# Changing a minibinder against fungal Asf1

The target was fungal anti-silencing function protein 1 (Asf1).

Target sequence: MSIVHLNSVEILNAEAKFEDPYIFKITFECISPLVDDIEWRLVYVGSAGDEKYDQELDNCMVGPVPVGVNSFEFEAAAPSPSKIPPEDLLGVTVILLTASYRDQEFIRVGYYVNNAYESEELRENPPEKPDLSKVRREVLVSKPRVTRFNIKWDDKPSVPSASSSSTTAQDAGQSSVSVQ

Starting binder: MSIKEIFKKVLEMYLKYFANGKVSKKTIKYYIKRLEELDEENYTKYLREVAKDYGTYDDFIDMIEIIEYLANQ

Here is the predicted structure of the unmutated complex.
């Protein structure tokens, strides 16, 4: 059973310029007190074919985490275009929101992101050197993909408990992640 | 971007980030190569079969809806 349940993720600026920051409003529920902070990360996939082009845009440590509903805004700078292969600057890719506890990822929310020129003229006749100032970035908020992982939370038992090999329960999808 | 490229990118991202379990880079490249070898009329059926192996029917529907959205831009 997960101690943290993701209630909603709202992307306040789903449509923006390529170089605008990403602004997420995250609401989650904590059902037991946690000793450590929750780490939220935002990762932009620079090129789907090669993970070396993944860019961590920002991370945020949230804590201490009381029991109950918590909400916060998470703003992260846009990816650096110089670190993205030119052929992958425009088109479809993914942005990943992850939450981790004690270096254990327990939730991942993925969104497709489309980067395209706003004007049809530029889409039909793109310049040789991409003009990012005319690119519309669109996060496809209607189709989030949520993955949950079972982790060890605040387990501080004696040595016999530390060696226990219990069957790990897998979380099935949560309805609380219907998001924009 | 061509319809072929849209299908390839969406499938690659699905297998890498959204599929059940870990899918190796080698396996992902295999599936992308198989897609490249298909006629376009068979792309949708192929995605359905991949989603059956690595996810759910809802995953397949989501991929198709994303692809249709991107193709109509």
């Amino acid at each position: 059973m997960s101690i943290v349940h993701l209630n909603s993720v709202e992307i306040l600026n789903a449509e923006a310029k390529f170089e605008d920051p990403y602004i997420f409003k995250i609401t989650f529920e904590c059902i037991s007190p946690l000793v450590d902070d929750i780490e939220w990360r935002l990762v932009y996939v620079g090129s789907a074919g090669d993970e070396k082009y993944d860019q961590e845009l920002d991370n945020c440590m949230v804590g201490p985490v009381p029991v109950g509903v918590n909400s916060f805004e998470f703003e992260a700078a846009a990816p650096s275009p110089s670190k993205i292969p030119p052929e992958d600057l425009l088109g479809v890719t993914v942005i990943l929101l992850t939450a981790s506890y004690r270096d254990q990822e327990f939730i991942r929310v993925g969104y497709y992101v489309n980067n395209a020129y706003e004007s049809e003229e530029l889409r039909e006749n793109p310049p040789e050197k991409p003009d990012l100032s005319k690119v519309r970035r669109e996060v496809l908020v209607s189709k989030p993909r949520v993955t949950r992982f079972n982790i060890k939370w605040d387990d501080k038992p004696s040595v016999p408990s530390a060696s226990s090999s219990s069957t790990t329960a897998q979380d099935a999808g949560q309805s609380s992640v219907s998001v924009q | 971007m061509s319809i072929k490229e849209i299908f390839k990118k969406v499938l690659e991202m699905y297998l890498k980030y959204f599929a059940n379990g870990k899918v190796s880079k080698k396996t992902i490249k295999y599936y992308i190569k198989r897609l490249e070898e298909l006629d376009e009329e068979n792309y949708t059926k192929y995605l359905r079969e991949v989603a059956k192996d690595y996810g759910t029917y809802d995953d397949f529907i989501d991929m198709i809806e994303i692809i249709e959205y991107l193709a109509n831009q």

All structures and binding effects described here came from computation, not from experiment.

## Round 1: M63Y/I66E

M63Y/I66E, in the binder's fourth helix, was predicted to weaken binding. Met63 had only grazed the target's Tyr112, whereas Tyr63 packed against Tyr112, Lys143 and Arg145 and hydrogen-bonded to the Lys143 backbone. Glu66 bonded to the target's Ser142 but lost Ile66's contact with Tyr112, and binder Glu65 lost its salt bridge to Lys143. A charge may have suited this partly hydrophobic patch poorly, though neither change was tested alone.

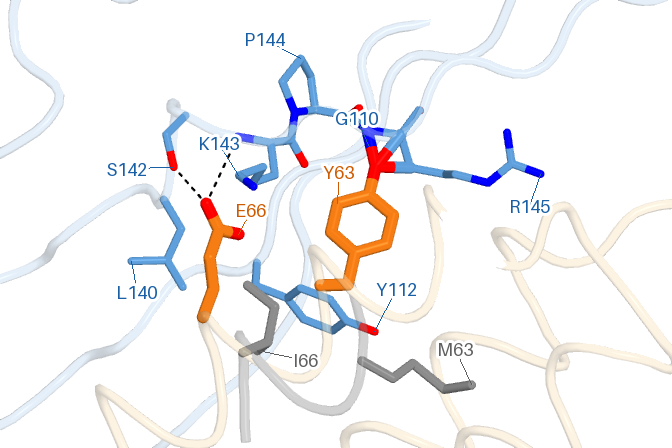
M63Y/I66E near the target's Tyr112, Leu140, Ser142, Lys143 and Arg145, with old side chains gray, new ones orange and target residues blue. In every panel, a dashed line is a polar contact in that particular model; the text goes by what most predictions agree on, which may be fewer bonds.

## Round 2: E36D

E36D was predicted to be tolerated, with no real gain, and was not kept. Neither acid at this second-helix position made lasting contact with the target, so the shorter side chain probably mattered little.

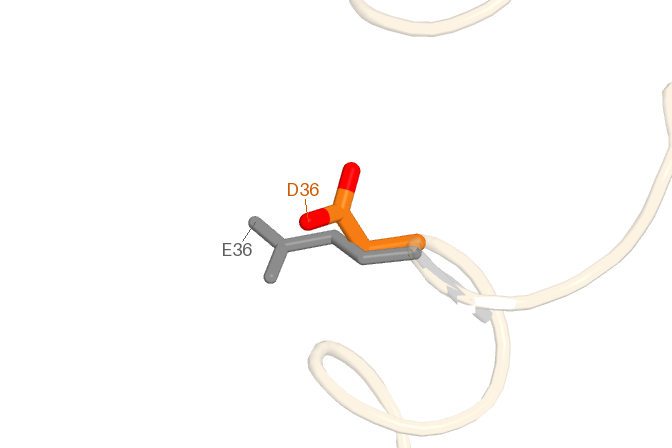
E36D, with no target residue near enough to be drawn.

## Round 3: D62N

D62N left the design about as likely to bind, by the model, and was set aside. Removing this fourth-helix charge reduced a salt bridge with the target's Lys143 to a glancing contact, suggesting that the bridge was dispensable.

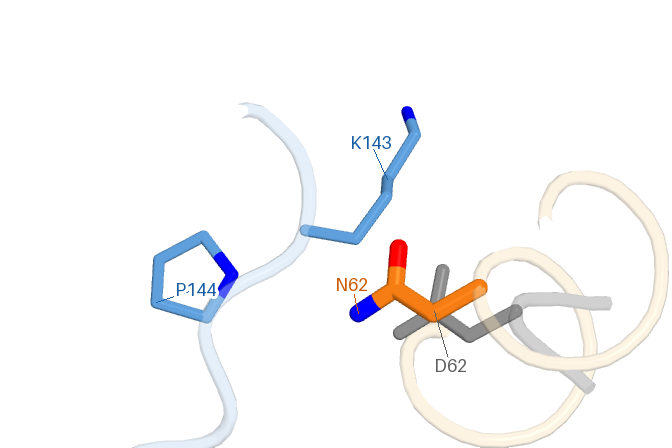
D62N beside the target's Lys143 and Pro144.

## Round 4: K9G

K9G was inferior by the score. In the binder's first helix, Lys9 had paired its charge with the target's Asp88 and packed against Val92. Glycine did neither, and binder Met13 also lost touch with Val92. The missing contacts probably explained the decline, perhaps along with glycine's tendency to loosen helices.

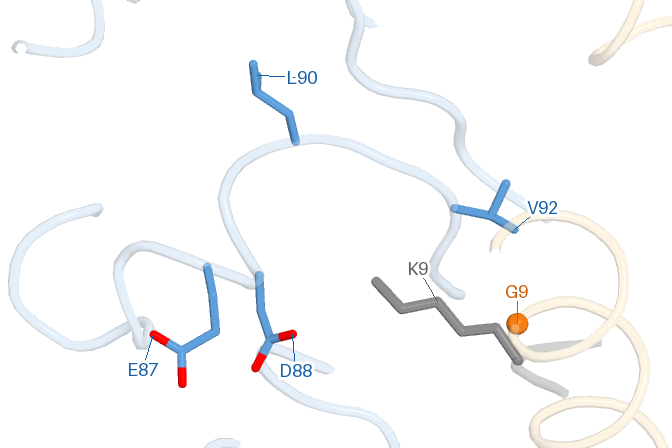
K9G near the target's Glu87, Asp88, Leu90 and Val92.

## Round 5: K9I/F18I

With K9I/F18I, the binder was less likely to bind, by the model. Ile9 lost the salt bridge to the target's Asp88 and only brushed Val92. In the loop after the first helix, Ile18 gave up Phe18's packing on the target's Val94 and its backbone hydrogen bond to Arg145. The binder also shifted, shedding several fourth-helix contacts. Either change could have been responsible.

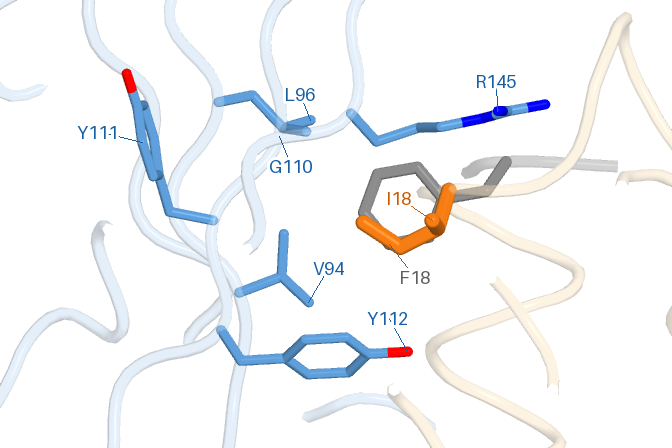
F18I among the target's Val94, Gly110, Tyr112 and Arg145.

## Round 6: N20P

N20P was predicted to strengthen binding and gave the new working design. Both asparagine and proline barely reached the target's Arg145, so contacts did not explain the gain. Proline restricts the backbone and may have steadied the binder loop carrying Phe18.

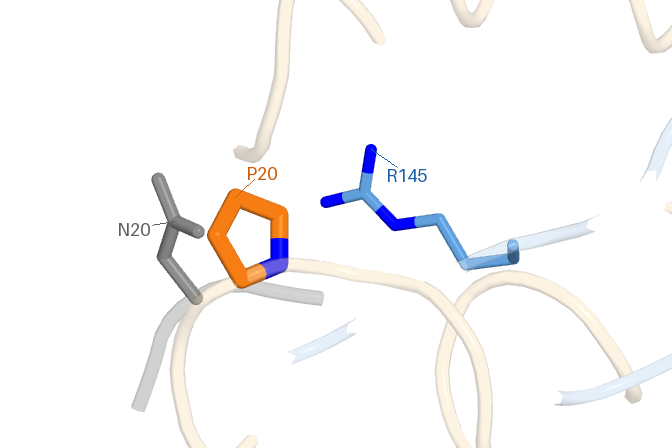
N20P beside the target's Arg145.

## Round 7: F18Y

F18Y was predicted to be severely damaging. Tyr18 formed new hydrogen bonds to the backbone of the target's Tyr111 and Tyr112, but lost Phe18's packing against Val94 and Tyr111. The site probably had little room for an added hydroxyl, and burying a polar group can cost more than its hydrogen bonds repay.

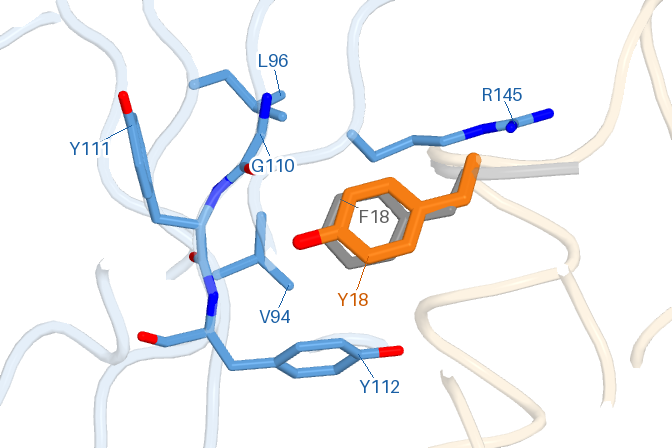
F18Y among the target's Val94, Gly110, Tyr111, Tyr112 and Arg145.

## Round 8: M13R/I66M

M13R/I66M was far inferior by the score. The model could no longer place the binder reliably, so the new contacts were unknown. Met13, in the first helix, had rested on the target's Ala48, Thr93, Val94 and Tyr112, and Ile66 on Tyr112, Leu140 and Lys143. Putting arginine's charge on a largely nonpolar surface was a plausible cause, but its effect could not be separated from that of I66M.

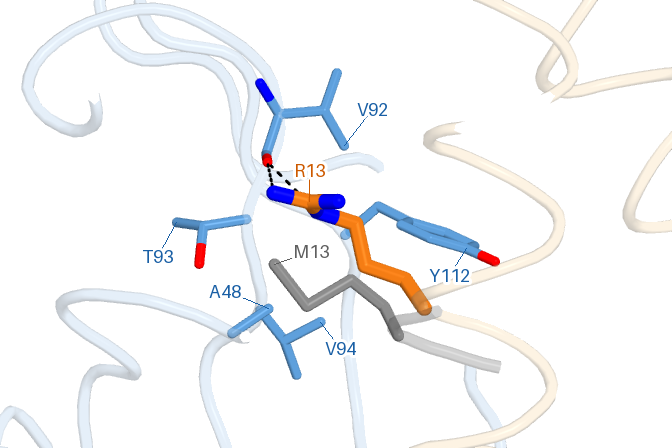
M13R with the target's Ala48, Val92, Thr93, Val94 and Tyr112.

## Round 9: P20W

P20W made binding less likely, by the model. Despite its size, tryptophan found no stable contact with the target, where proline had lightly touched Arg145. The result fitted the idea that proline helped by shaping the binder's loop.

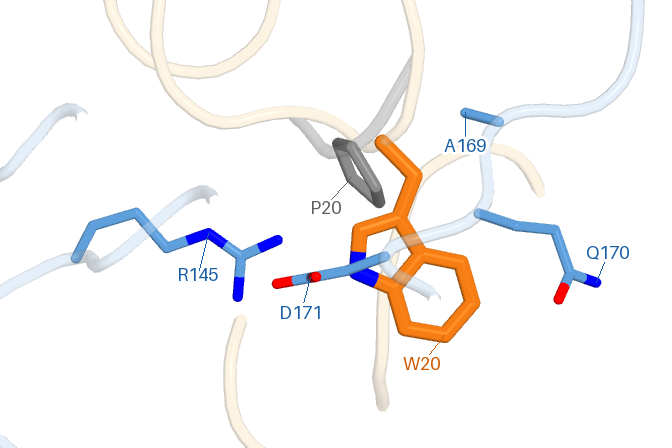
P20W with the target's Arg145, Ala169, Gln170 and Asp171.

## Round 10: K16V/Y17F

K16V/Y17F, at the end of the first helix, was predicted to weaken binding. Lys16 had hydrogen-bonded to the backbone of the target's Ala48 and packed against Glu51, while the short Val16 merely skimmed Ala48. Phe17 kept Tyr17's packing on the target's Val45 and Leu96 and added Ala48 and Val94. The extra nonpolar contact may not have made up for losing the lysine, although the pair left that uncertain.

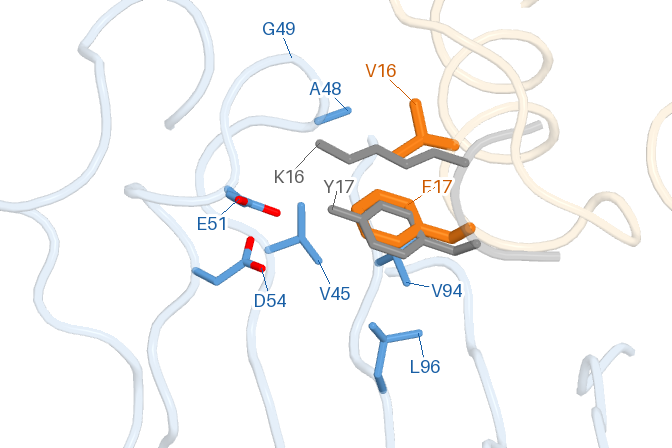
K16V/Y17F near the target's Val45, Ala48, Glu51, Asp54, Val94 and Leu96.

## Round 11: Y17F/F18Y

Y17F/F18Y left the binder much less likely to bind, by the model. Phe17 added contact with the target's Val94, while Tyr18 again traded its packing there for hydrogen bonds to the target backbone, now at Gly110, Tyr111 and Tyr112. F18Y alone had caused a large decline in round 7, so it was the likely cause, and Y17F did not rescue it.

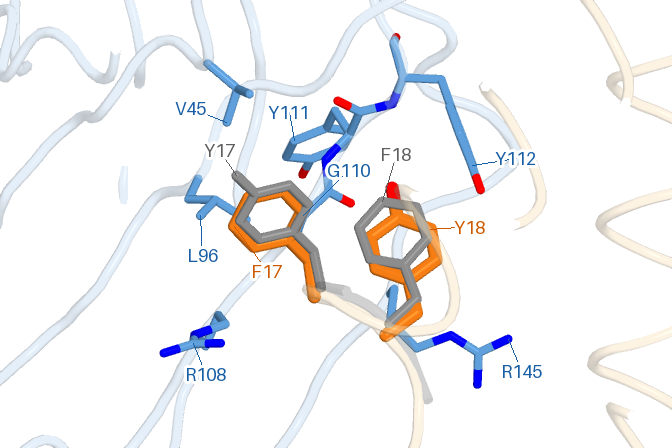
Y17F/F18Y near the target's Val45, Leu96, Gly110, Tyr111, Tyr112 and Arg145.

## Round 12: K9R

K9R was predicted to be advantageous and joined N20P in the working design. Arg9 preserved the salt bridge to the target's Asp88 and the packing on Val92, and added hydrogen bonds to the backbone of Glu87, Leu90 and Val92. Arginine's guanidinium group can donate hydrogen bonds in several directions, which probably suited this cluster of acceptors better than lysine's single amino group.

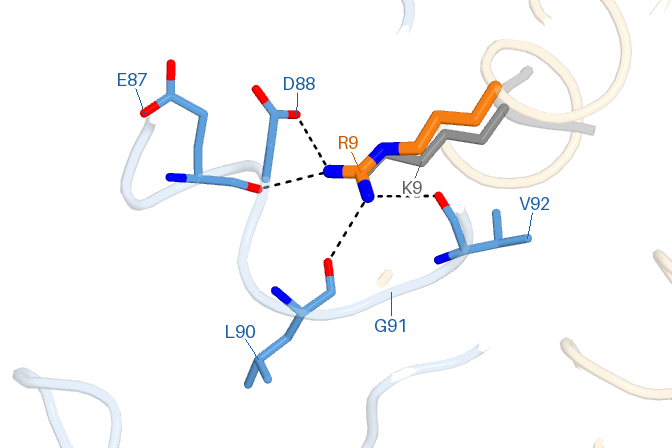
K9R near the target's Glu87, Asp88, Leu90, Gly91 and Val92.

## Round 13: M13L/F18L

M13L/F18L was superior by the score, and both changes were carried forward. Leu13 covered much the same target surface as Met13, exchanging Val45 for Val92. Leu18 kept Phe18's packing on the target's Val94, Gly110, Tyr112 and Arg145, though not its backbone hydrogen bond. Binder Tyr17 and Asp59 gained packing on the target's Asp54 and Arg145, respectively. Compact leucines may have let the surfaces fit more closely, but neither could be credited individually.

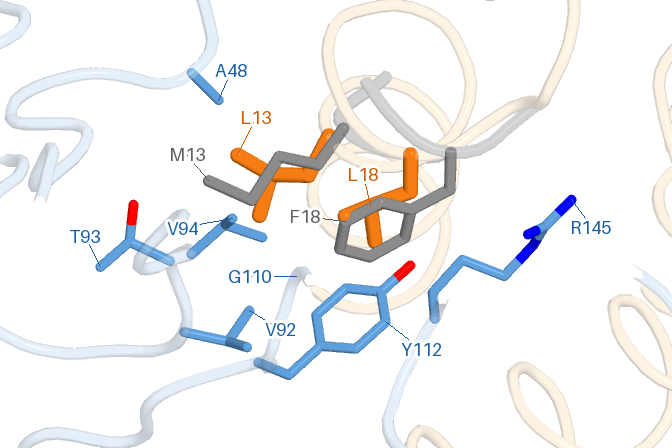
M13L/F18L against the target's Ala48, Val92, Val94, Gly110, Tyr112 and Arg145.

## Round 14: Y17R

Y17R was predicted to be damaging. Tyr17 had packed on the target's Val45, Asp54 and Leu96, with a hydrogen bond to Asp54 and a backbone hydrogen bond to Arg108. Arg17 still touched Val45 and Leu96 and formed a salt bridge with Asp54, but the Arg108 bond vanished, as did the bridge from binder Lys25 to the target's Glu51. A rigid ring with a polar tip apparently suited this mixed surface better than a flexible, charged chain.

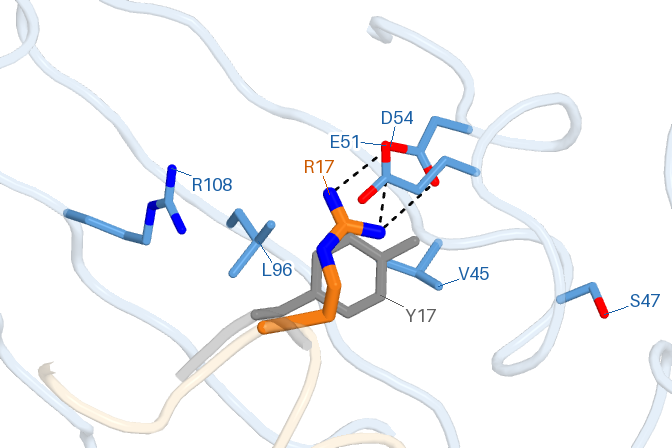
Y17R near the target's Val45, Glu51, Asp54, Leu96 and Arg108.

## Round 15: A19L/M63L

A19L/M63L was predicted to strengthen binding and entered the working design. Ala19 had made no steady contact, whereas Leu19 just reached the target's Thr147. Leu63 packed on the target's Tyr112, which Met63 had only grazed. Binder Leu18 regained its backbone hydrogen bond to Arg145 but left Gly110, and binder Val10 and Leu13 picked up the target's Val92 and Val45, respectively. Better nonpolar packing was a plausible reason, with each change's share unknown.

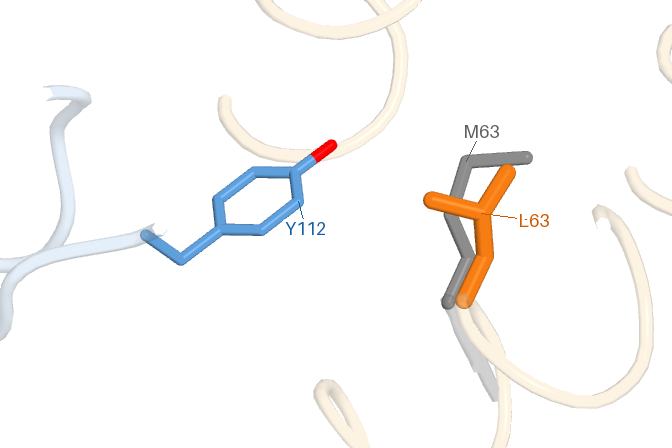
M63L beside the target's Tyr112.

## Round 16: E65R

E65R was roughly equal to the working design by the score and was not adopted. It replaced a salt bridge to the target's Lys143 with two positive charges close together. That this cost so little suggested, as D62N had, that no single charge pair with Lys143 was essential.

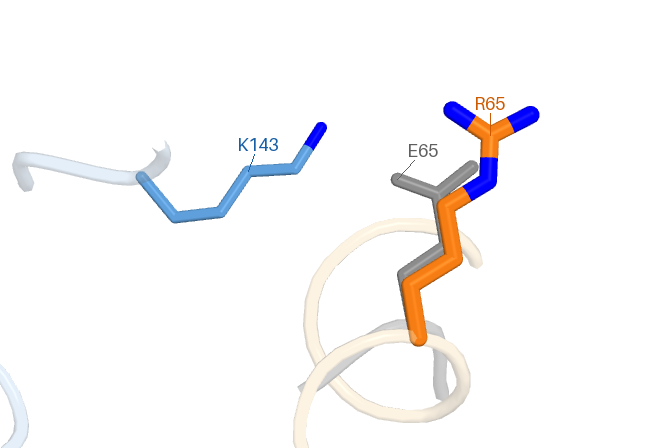
E65R beside the target's Lys143.

## Round 17: L63P/E65K

L63P/E65K was predicted to weaken binding greatly. Pro63 still packed on the target's Tyr112, and Lys65 hydrogen-bonded to Ser142 in place of the Lys143 salt bridge. The binder shifted, however, and its Arg9 and Leu13 lost contact with the target's Glu87 and Val45, respectively. Since a positive charge at binder position 65 had just been tolerated, suspicion fell on proline, which lacks a backbone amide hydrogen and may have distorted the fourth helix.

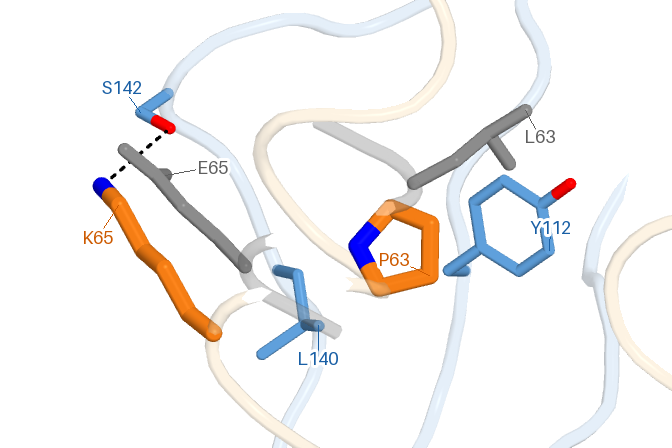
L63P/E65K near the target's Tyr112, Leu140 and Ser142, with the old binder laid onto the new pose.

## What the target wants from a binder

The best design was the one reached in round 15, carrying K9R/M13L/F18L/A19L/N20P/M63L. It was far superior to the starting binder by the score, and its interface was predicted with confidence.

Final binder: MSIKEIFKRVLELYLKYLLPGKVSKKTIKYYIKRLEELDEENYTKYLREVAKDYGTYDDFIDLIEIIEYLANQ

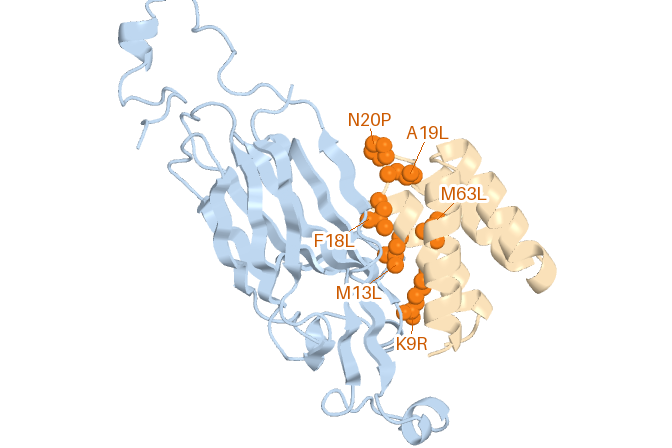
The whole final complex, with the target pale blue, the binder pale orange and the side chains that differ from the start as orange spheres.

The predictions favored a nonpolar core over the target's Val92, Val94 and Tyr112, supplied by binder Val10, Leu13, Leu18, Leu63, Ile66 and Leu70. Leucine suited binder positions 13, 18 and 63, although each arrived as part of a pair.

Around that core, they favored arginine at binder position 9 for the target's Asp88 and nearby backbone, and tyrosine at 17 for the target's Val45, Asp54 and Leu96. Proline was preferred at loop position 20, and Lys16, bonded to the target's Ala48 backbone, appeared worth keeping. The binder's acids at 62 and 65, facing the target's Lys143, could each be replaced at little predicted cost.

The clearest things to avoid in the binder were tyrosine at 18 and the loss of a long, basic side chain at 9. Paired changes also warned, less directly, against charges at 13 or 66 and proline within the fourth helix. Added hydrogen bonds and salt bridges were no guarantee of a predicted gain when the snug nonpolar fit suffered.